A minibinder against a DUF2442 domain-containing protein

The surface this binder covered ran from an acidic stretch of loops and strands onto a helical patch, where aromatic and aliphatic side chains lay among charged ones. It belonged to a DUF2442 domain-containing protein from Gammaproteobacteria.

The target sequence: MADLDAMTITNFKLVGNYTIEITFKDGKVQTINFEPVIGKGWMKQLLDQNYFNKVKLNDGGNLEWPDGQDFNPEALYEWERFEKLYIEDARRQ

The starting binder, 86 residues long: MRLTPEQRERIRAANPPGFLRAIRKLERAPDDPQLRERVRQYIVRYYRALGDDEARLRRLHAELRGVPVAVLRRILDRYLEHRHAQ

Predicted structure:
Amino acid sequence: MADLDAMTITNFKLVGNYTIEITFKDGKVQTINFEPVIGKGWMKQLLDQNYFNKVKLNDGGNLEWPDGQDFNPEALYEWERFEKLYIEDARRQ
Amino acid sequence: MRLTPEQRERIRAANPPGFLRAIRKLERAPDDPQLRERVRQYIVRYYRALGDDEARLRRLHAELRGVPVAVLRRILDRYLEHRHAQ
């Protein structure tokens, strides 16, 4: 589907604590604060600001942290639709 | 398997393309502990999307420690079927 290609991340910029400005292949821009969606366990490392700032763009067009943590680029693209689900999941962890 | 609309959204949020990428890497390096842990975490994420509680997910994570890559791949295949069954 064309939607999967459009949701490929092509660039990002750290613009604040836990906050990333994300540019997608179709030119859409999302600015997301990740703090409320960082769960416990494996994802908890993202709460360390130095670790969070090591995020990079991987060869699959997604943001990835050094130990492999990520979020679905489709969810990042439609963040207003998915944010609640991620917050709920983080809370129950 | 039939999924509720909420389960479909949660499965999409669990990042099926990332799971596929991780499995492909693990198949090329089946003994890599970082890749194994990454795949195990994707599986946990998938079952969380299906509604499993955190205690069961911790047990699942531990049970996956020695599971052959081929078995882990079959879990991905089931996940992809759920995504396409929409």
């Amino acid at each position: 589907m064309a939607d999967l290609d459009a949701m490929t991340i092509t660039n990002f910029k750290l613009v604040g604590n836990y906050t990333i400005e994300i540019t997608f292949k179709d030119g859409k821009v999302q600015t997301i604060n990740f703090e409320p969606v960082i769960g416990k366990g494996w994802m908890k490392q993202l709460l360390d600001q130095n670790y969070f700032n090591k995020v990079k763009l991987n060869d699959g067009g997604n943001l990835e942290w050094p130990d492999g943590q990520d979020f679905n680029p489709e969810a990042l693209y439609e963040w207003e639709r998915f944010e609640k689900l991620y917050i709920e999941d983080a809370r129950r962890q | 398997m039939r999924l509720t609309p909420e389960q479909r959204e949660r499965i999409r949020a669990a990042n099926p393309p990332g799971f596929l990428r991780a499995i492909r890497k693990l198949e090329r390096a089946p003994d890599d502990p970082q890749l194994r842990e990454r795949v195990r975490q994707y599986i946990v994420r998938y079952y969380r999307a299906l509604g499993d509680d955190e205690a069961r997910l911790r047990r699942l994570h531990a049970e996956l420690r020695g599971v052959p890559v081929a078995v882990l791949r079959r879990i991905l295949d089931r996940y992809l079927e759920h995504r396409h069954a929409q």

All structures and binding outcomes here were computer predictions, not measurements. Each round made one substitution in the current lead, the best design up to that point.

We begin on binder helix 1, with R12→Q. The arginine formed a salt bridge with target E74, rested on F82, sat near the like-charged R81 and made a backbone hydrogen bond to N72. Predicted engagement was comparable to the current lead's, so arginine stayed. Glutamine kept the F82 and N72 contacts and hydrogen-bonded to R81, perhaps offsetting the lost salt bridge.

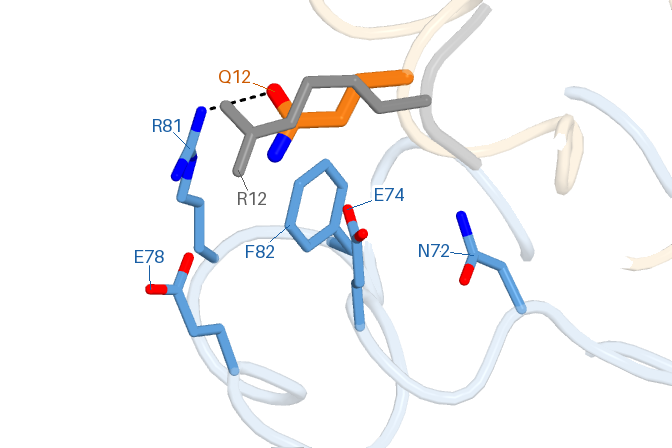
R12→Q, with the old side chain gray, the new one orange, and target N72, E74, R81 and F82 blue. Dashes in these pictures mark polar contacts in a single prediction; the text counts only contacts that most of the models share.

Round two tried Q41→H on helix 3, where glutamine lay against target W42. With histidine in place, the binder was predicted to match the current lead, which was retained. Histidine kept the packing and added a hydrogen bond to W42, apparently of little net value.

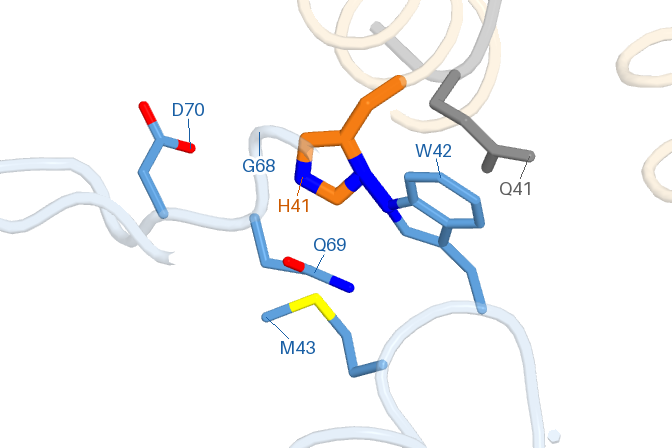
Q41→H beside target W42, M43 and D70.

On the same helix, R38→Y replaced an arginine that paired with target E64 and leaned on G68. The computed verdict was far worse. The variant could not be placed reliably, but losing a positive charge at an acidic patch was a plausible cause.

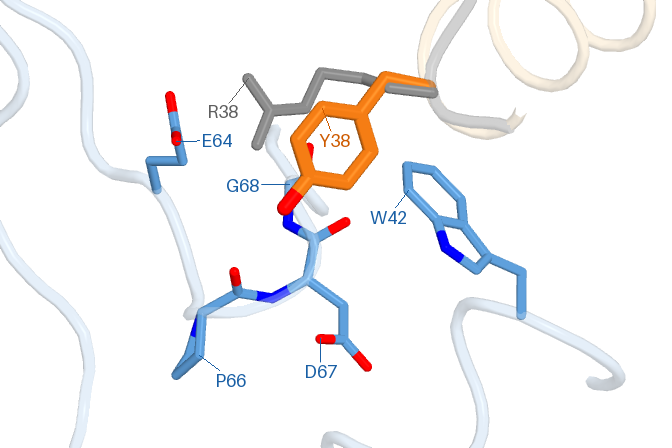
R38→Y, overlaid on the earlier pose, with target E64, D67 and G68.

Next came Q34→N, also on helix 3, at a glutamine that only grazed target D67. Predicted binding stayed level, and the substitution was not kept. The shorter asparagine had no lasting contact. Binder R38 gained packing on D67 while binder A13 lost it on target F82, possibly an even exchange.

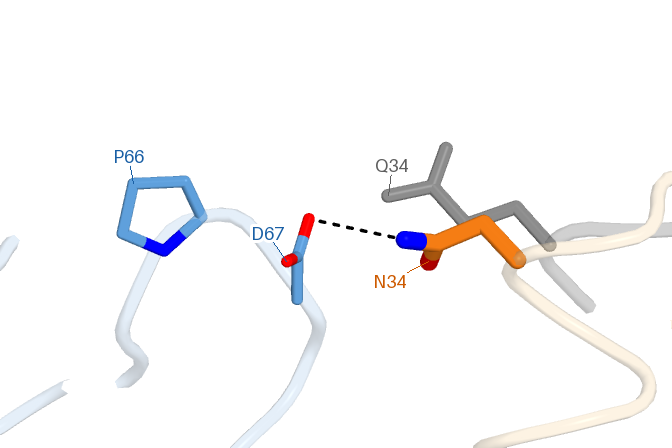
Q34→N near target P66 and D67.

Round five moved to helix 4 with E54→W, where glutamate lay along target R92 and Q93. Modelled engagement was reduced relative to the current lead. No dependable pose emerged, so it is only an inference that a bulky ring suited these polar neighbours less than an acid did.

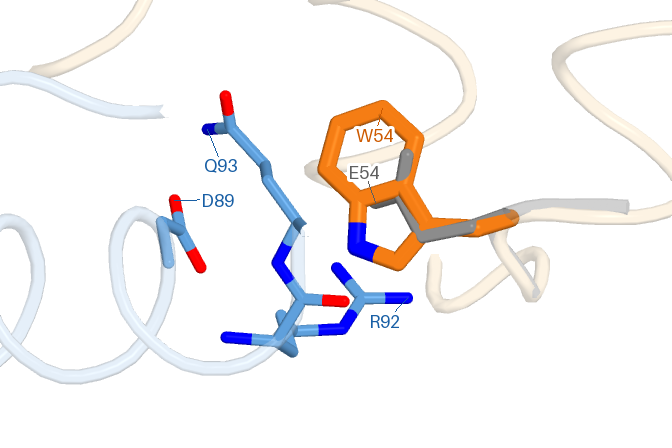
E54→W, overlaid on the earlier pose, with target D89, R92 and Q93.

In the adjoining loop, D53→W replaced an aspartate with no consistent target contact. This binder was predicted to fall far short of the current lead. Its placement was uncertain, and contacts offered no explanation. Aspartate often stabilizes the start of a helix, so the binder's own fold may have suffered.

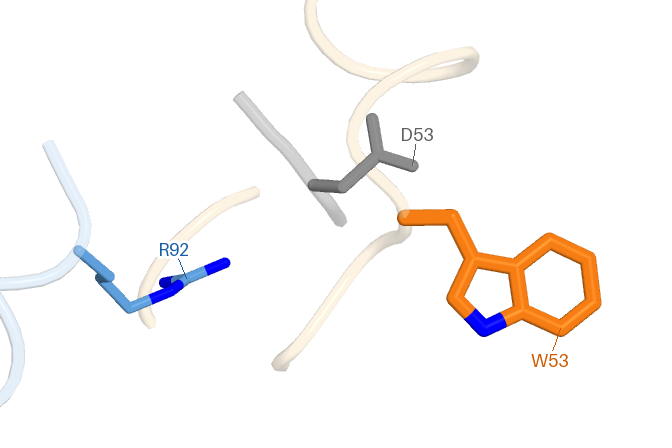
D53→W, overlaid on the earlier pose, with target R92.

Round seven tested R83→Y on helix 5, where arginine had no stable hold on the target. The prediction improved, and this variant became the current lead. Tyrosine just brushed target E74, while binder R48 lost its packing on target D89. The ring may have fitted this edge better, though so light a contact explained little.

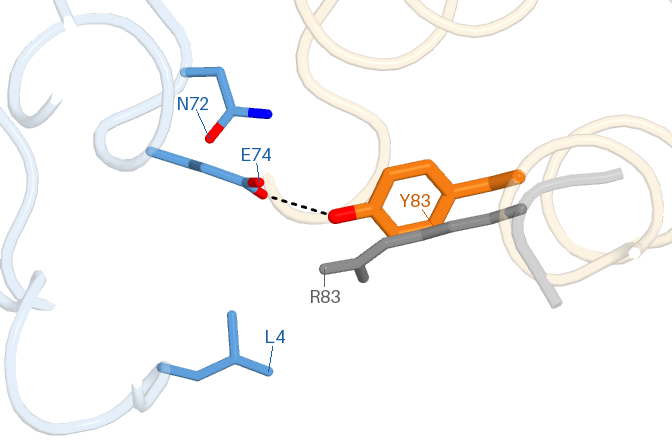
R83→Y with target L4, N72 and E74.

On helix 2, R21→N changed an arginine that formed a salt bridge with target D59 and touched G60. Predicted binding dropped. Asparagine made no sustained contact, probably lacking both the reach and the charge for this acidic loop. Binder R12 and A13 also lost some packing.

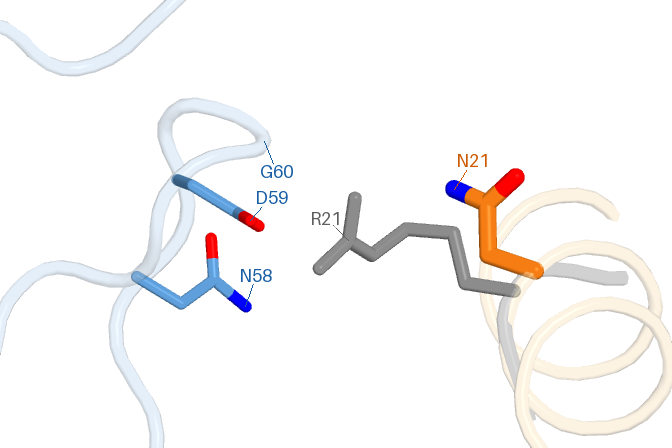
R21→N with target N58, D59 and G60.

Back on helix 1, E9→R reversed the charge of a residue that paired with target R81 and rested on F82. Computed engagement fell below the current lead's. Arginine only skimmed target F82 and L85, and binder R12 came off F82. Facing R81 with another positive charge likely unsettled this patch.

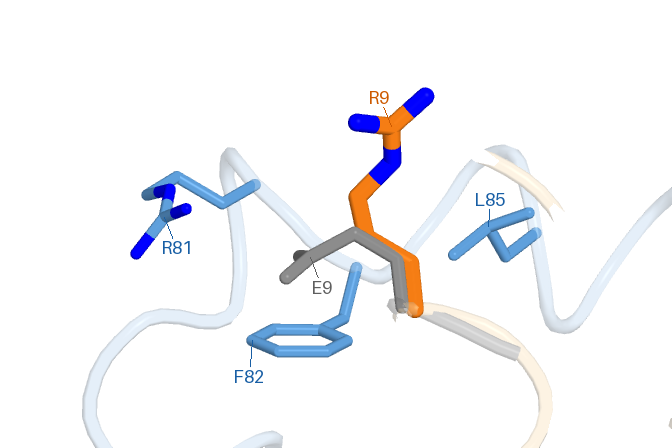
E9→R with target R81, F82 and L85.

Round ten, R21→E, returned to the arginine contacting target D59 and G60. With glutamate there, the binder underperformed the current lead in the prediction. Glutamate found no regular partner, and binder R12 traded packing on target E74 for M1. Since neutral and acidic replacements both fared worse, the missing salt bridge was the likely common cause.

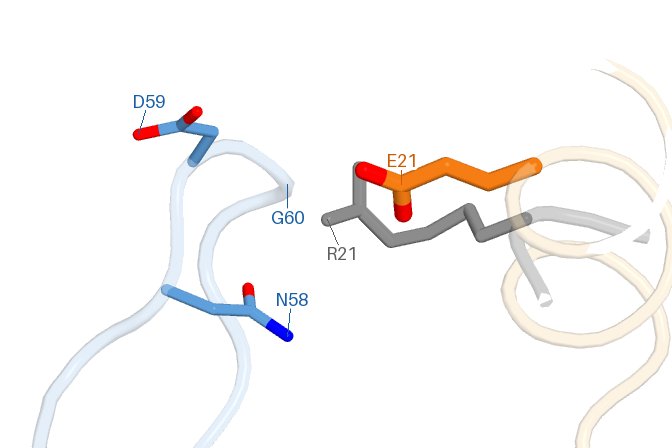
R21→E with target N58, D59 and G60.

Then came A13→L on helix 1. Alanine sat against target F82 and Y86, with a backbone hydrogen bond to Y86. The modelled verdict was better, and leucine was carried forward. It preserved those contacts and reached target L85 and D89, probably filling the largely hydrophobic patch more fully. Binder R48 also regained D89, and binder E6 no longer sat near the like-charged target E88.

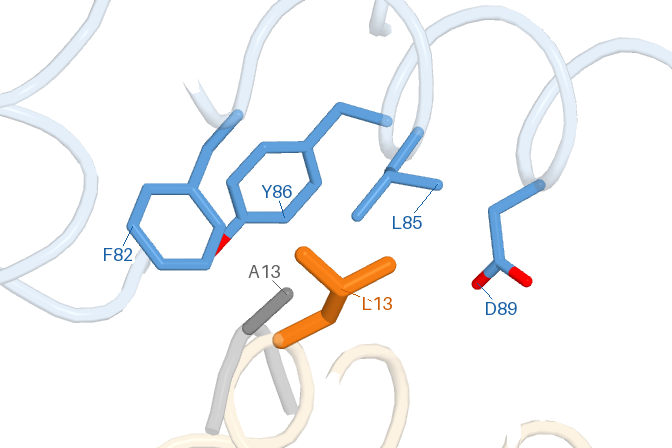
A13→L with target F82, L85, Y86 and D89.

In the loop after helix 1, N15→L replaced an asparagine that hydrogen-bonded to target D70 and lay against F71 and N72. Predicted binding dropped sharply. Leucine made only a backbone hydrogen bond to N72, and its neighbours rearranged: binder P16 and P17 gained contacts, while R12 lost its bond to N72 and its packing on F82. A side chain unable to bond with D70 seemingly left the loop poorly anchored.

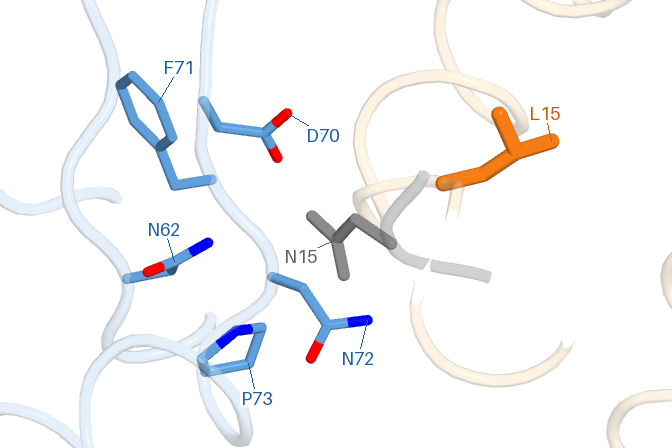
N15→L with target D70, F71, N72 and P73.

Round thirteen made A14→V in the same loop, at an alanine with no persistent target contact. Predicted engagement improved, making this the current lead. Valine had no such contact either, binder N15 lost its packing on target F71, and binder E6 again approached target E88. The contacts did not account for the gain; the branched side chain may have stiffened the loop.

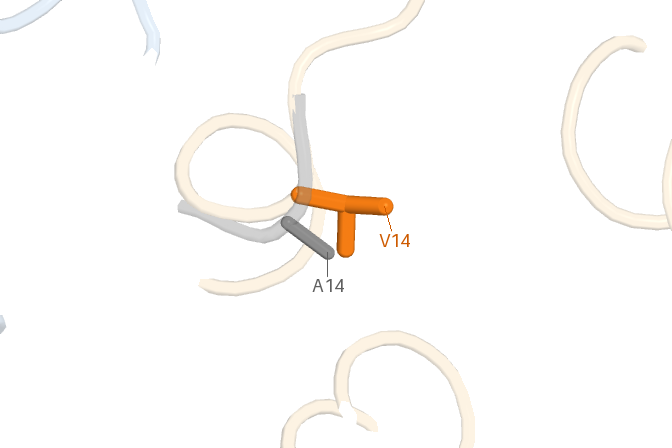
A14→V, with no target residue near enough to draw.

On helix 5, Y83→K replaced a tyrosine that by now hydrogen-bonded to target E74. With lysine, the binder was predicted to trail the current lead. Lysine did not settle against the target, and binder R10 lost its salt bridge to target E88. Arginine had also ranked below tyrosine here, suggesting that a hydroxyl on a rigid ring served better than a flexible positive charge.

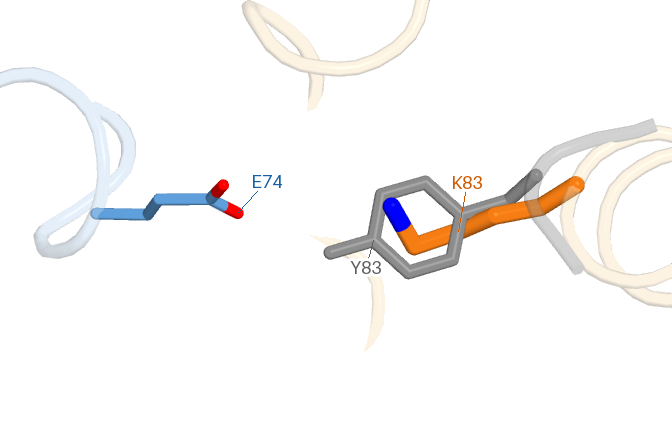
Y83→K beside target E74.

Round fifteen, N15→I, revisited the loop asparagine, then bonded to target D70 and touching N72. The computed verdict was much worse. Isoleucine lay against target D70, F71 and N72 without the hydrogen bond, while binder L13 lost target F82 and binder R10 lost target E88. As with leucine, hydrophobic bulk appeared unable to replace the amide.

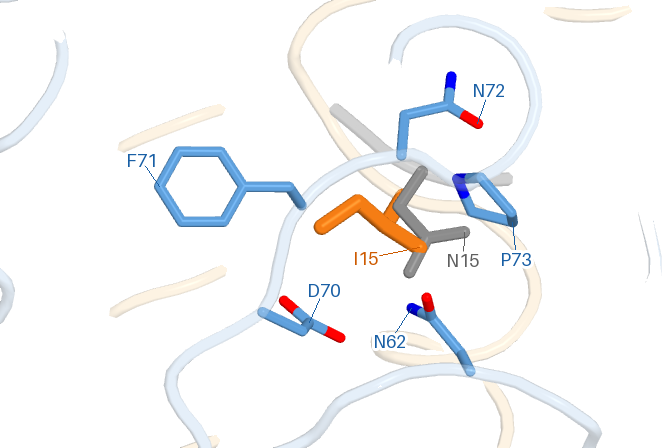
N15→I with target D70, F71, N72 and P73.

At the start of helix 2, P17→E replaced a proline that had no regular target partner. Predicted binding rose, and the substitution was kept. Glutamate merely grazed target G60, but binder V14 gained a backbone hydrogen bond to target N72, binder N15 packed against target D70, and binder R21 added a salt bridge to target E64. The benefit was probably indirect, with proline's removal letting this segment settle.

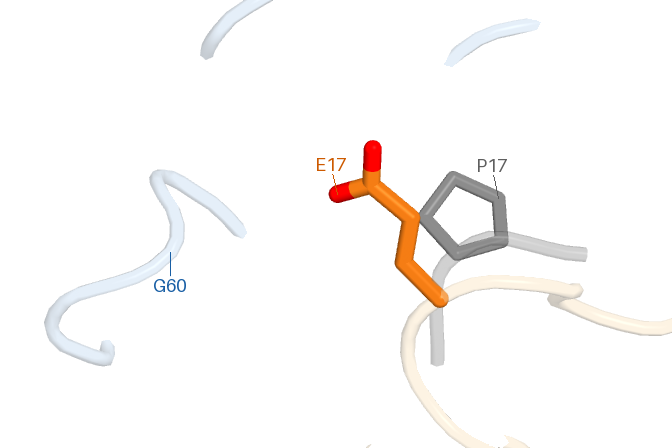
P17→E beside target G60.

The best design of the series thus combined A13→L, A14→V, P17→E and R83→Y. Its predicted binding was far better than the start's, and its interface was modelled with confidence.

Its sequence: MRLTPEQRERIRLVNPEGFLRAIRKLERAPDDPQLRERVRQYIVRYYRALGDDEARLRRLHAELRGVPVAVLRRILDRYLEHYHAQ

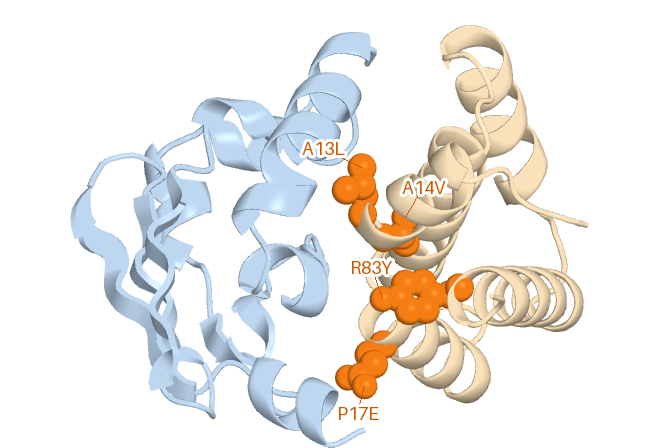
The whole final complex, with the target pale blue, the binder pale orange and side chains differing from the start as orange spheres.

So what did this target want? Along its acidic loops and strands, the predictions favored arginines at binder positions 21 and 38, facing target D59 and E64, and asparagine at 15, bonded to target D70. Binder Y42 and R45 also held D70, though neither was varied. On the helical patch, they favored leucine at 13 against target F82, L85 and Y86, glutamate at 9 opposite target R81, and tyrosine at 83, ultimately bonded to target N72 and E74. Valine at 14 and glutamate at 17 seemed to help through backbone shape, while positions 12, 34 and 41 each tolerated the polar replacement tried. The predictions argued against aliphatic side chains at 15, giving up the arginine at 21 or 38, positive charge at 9 or 83, and tryptophan at 53 or 54.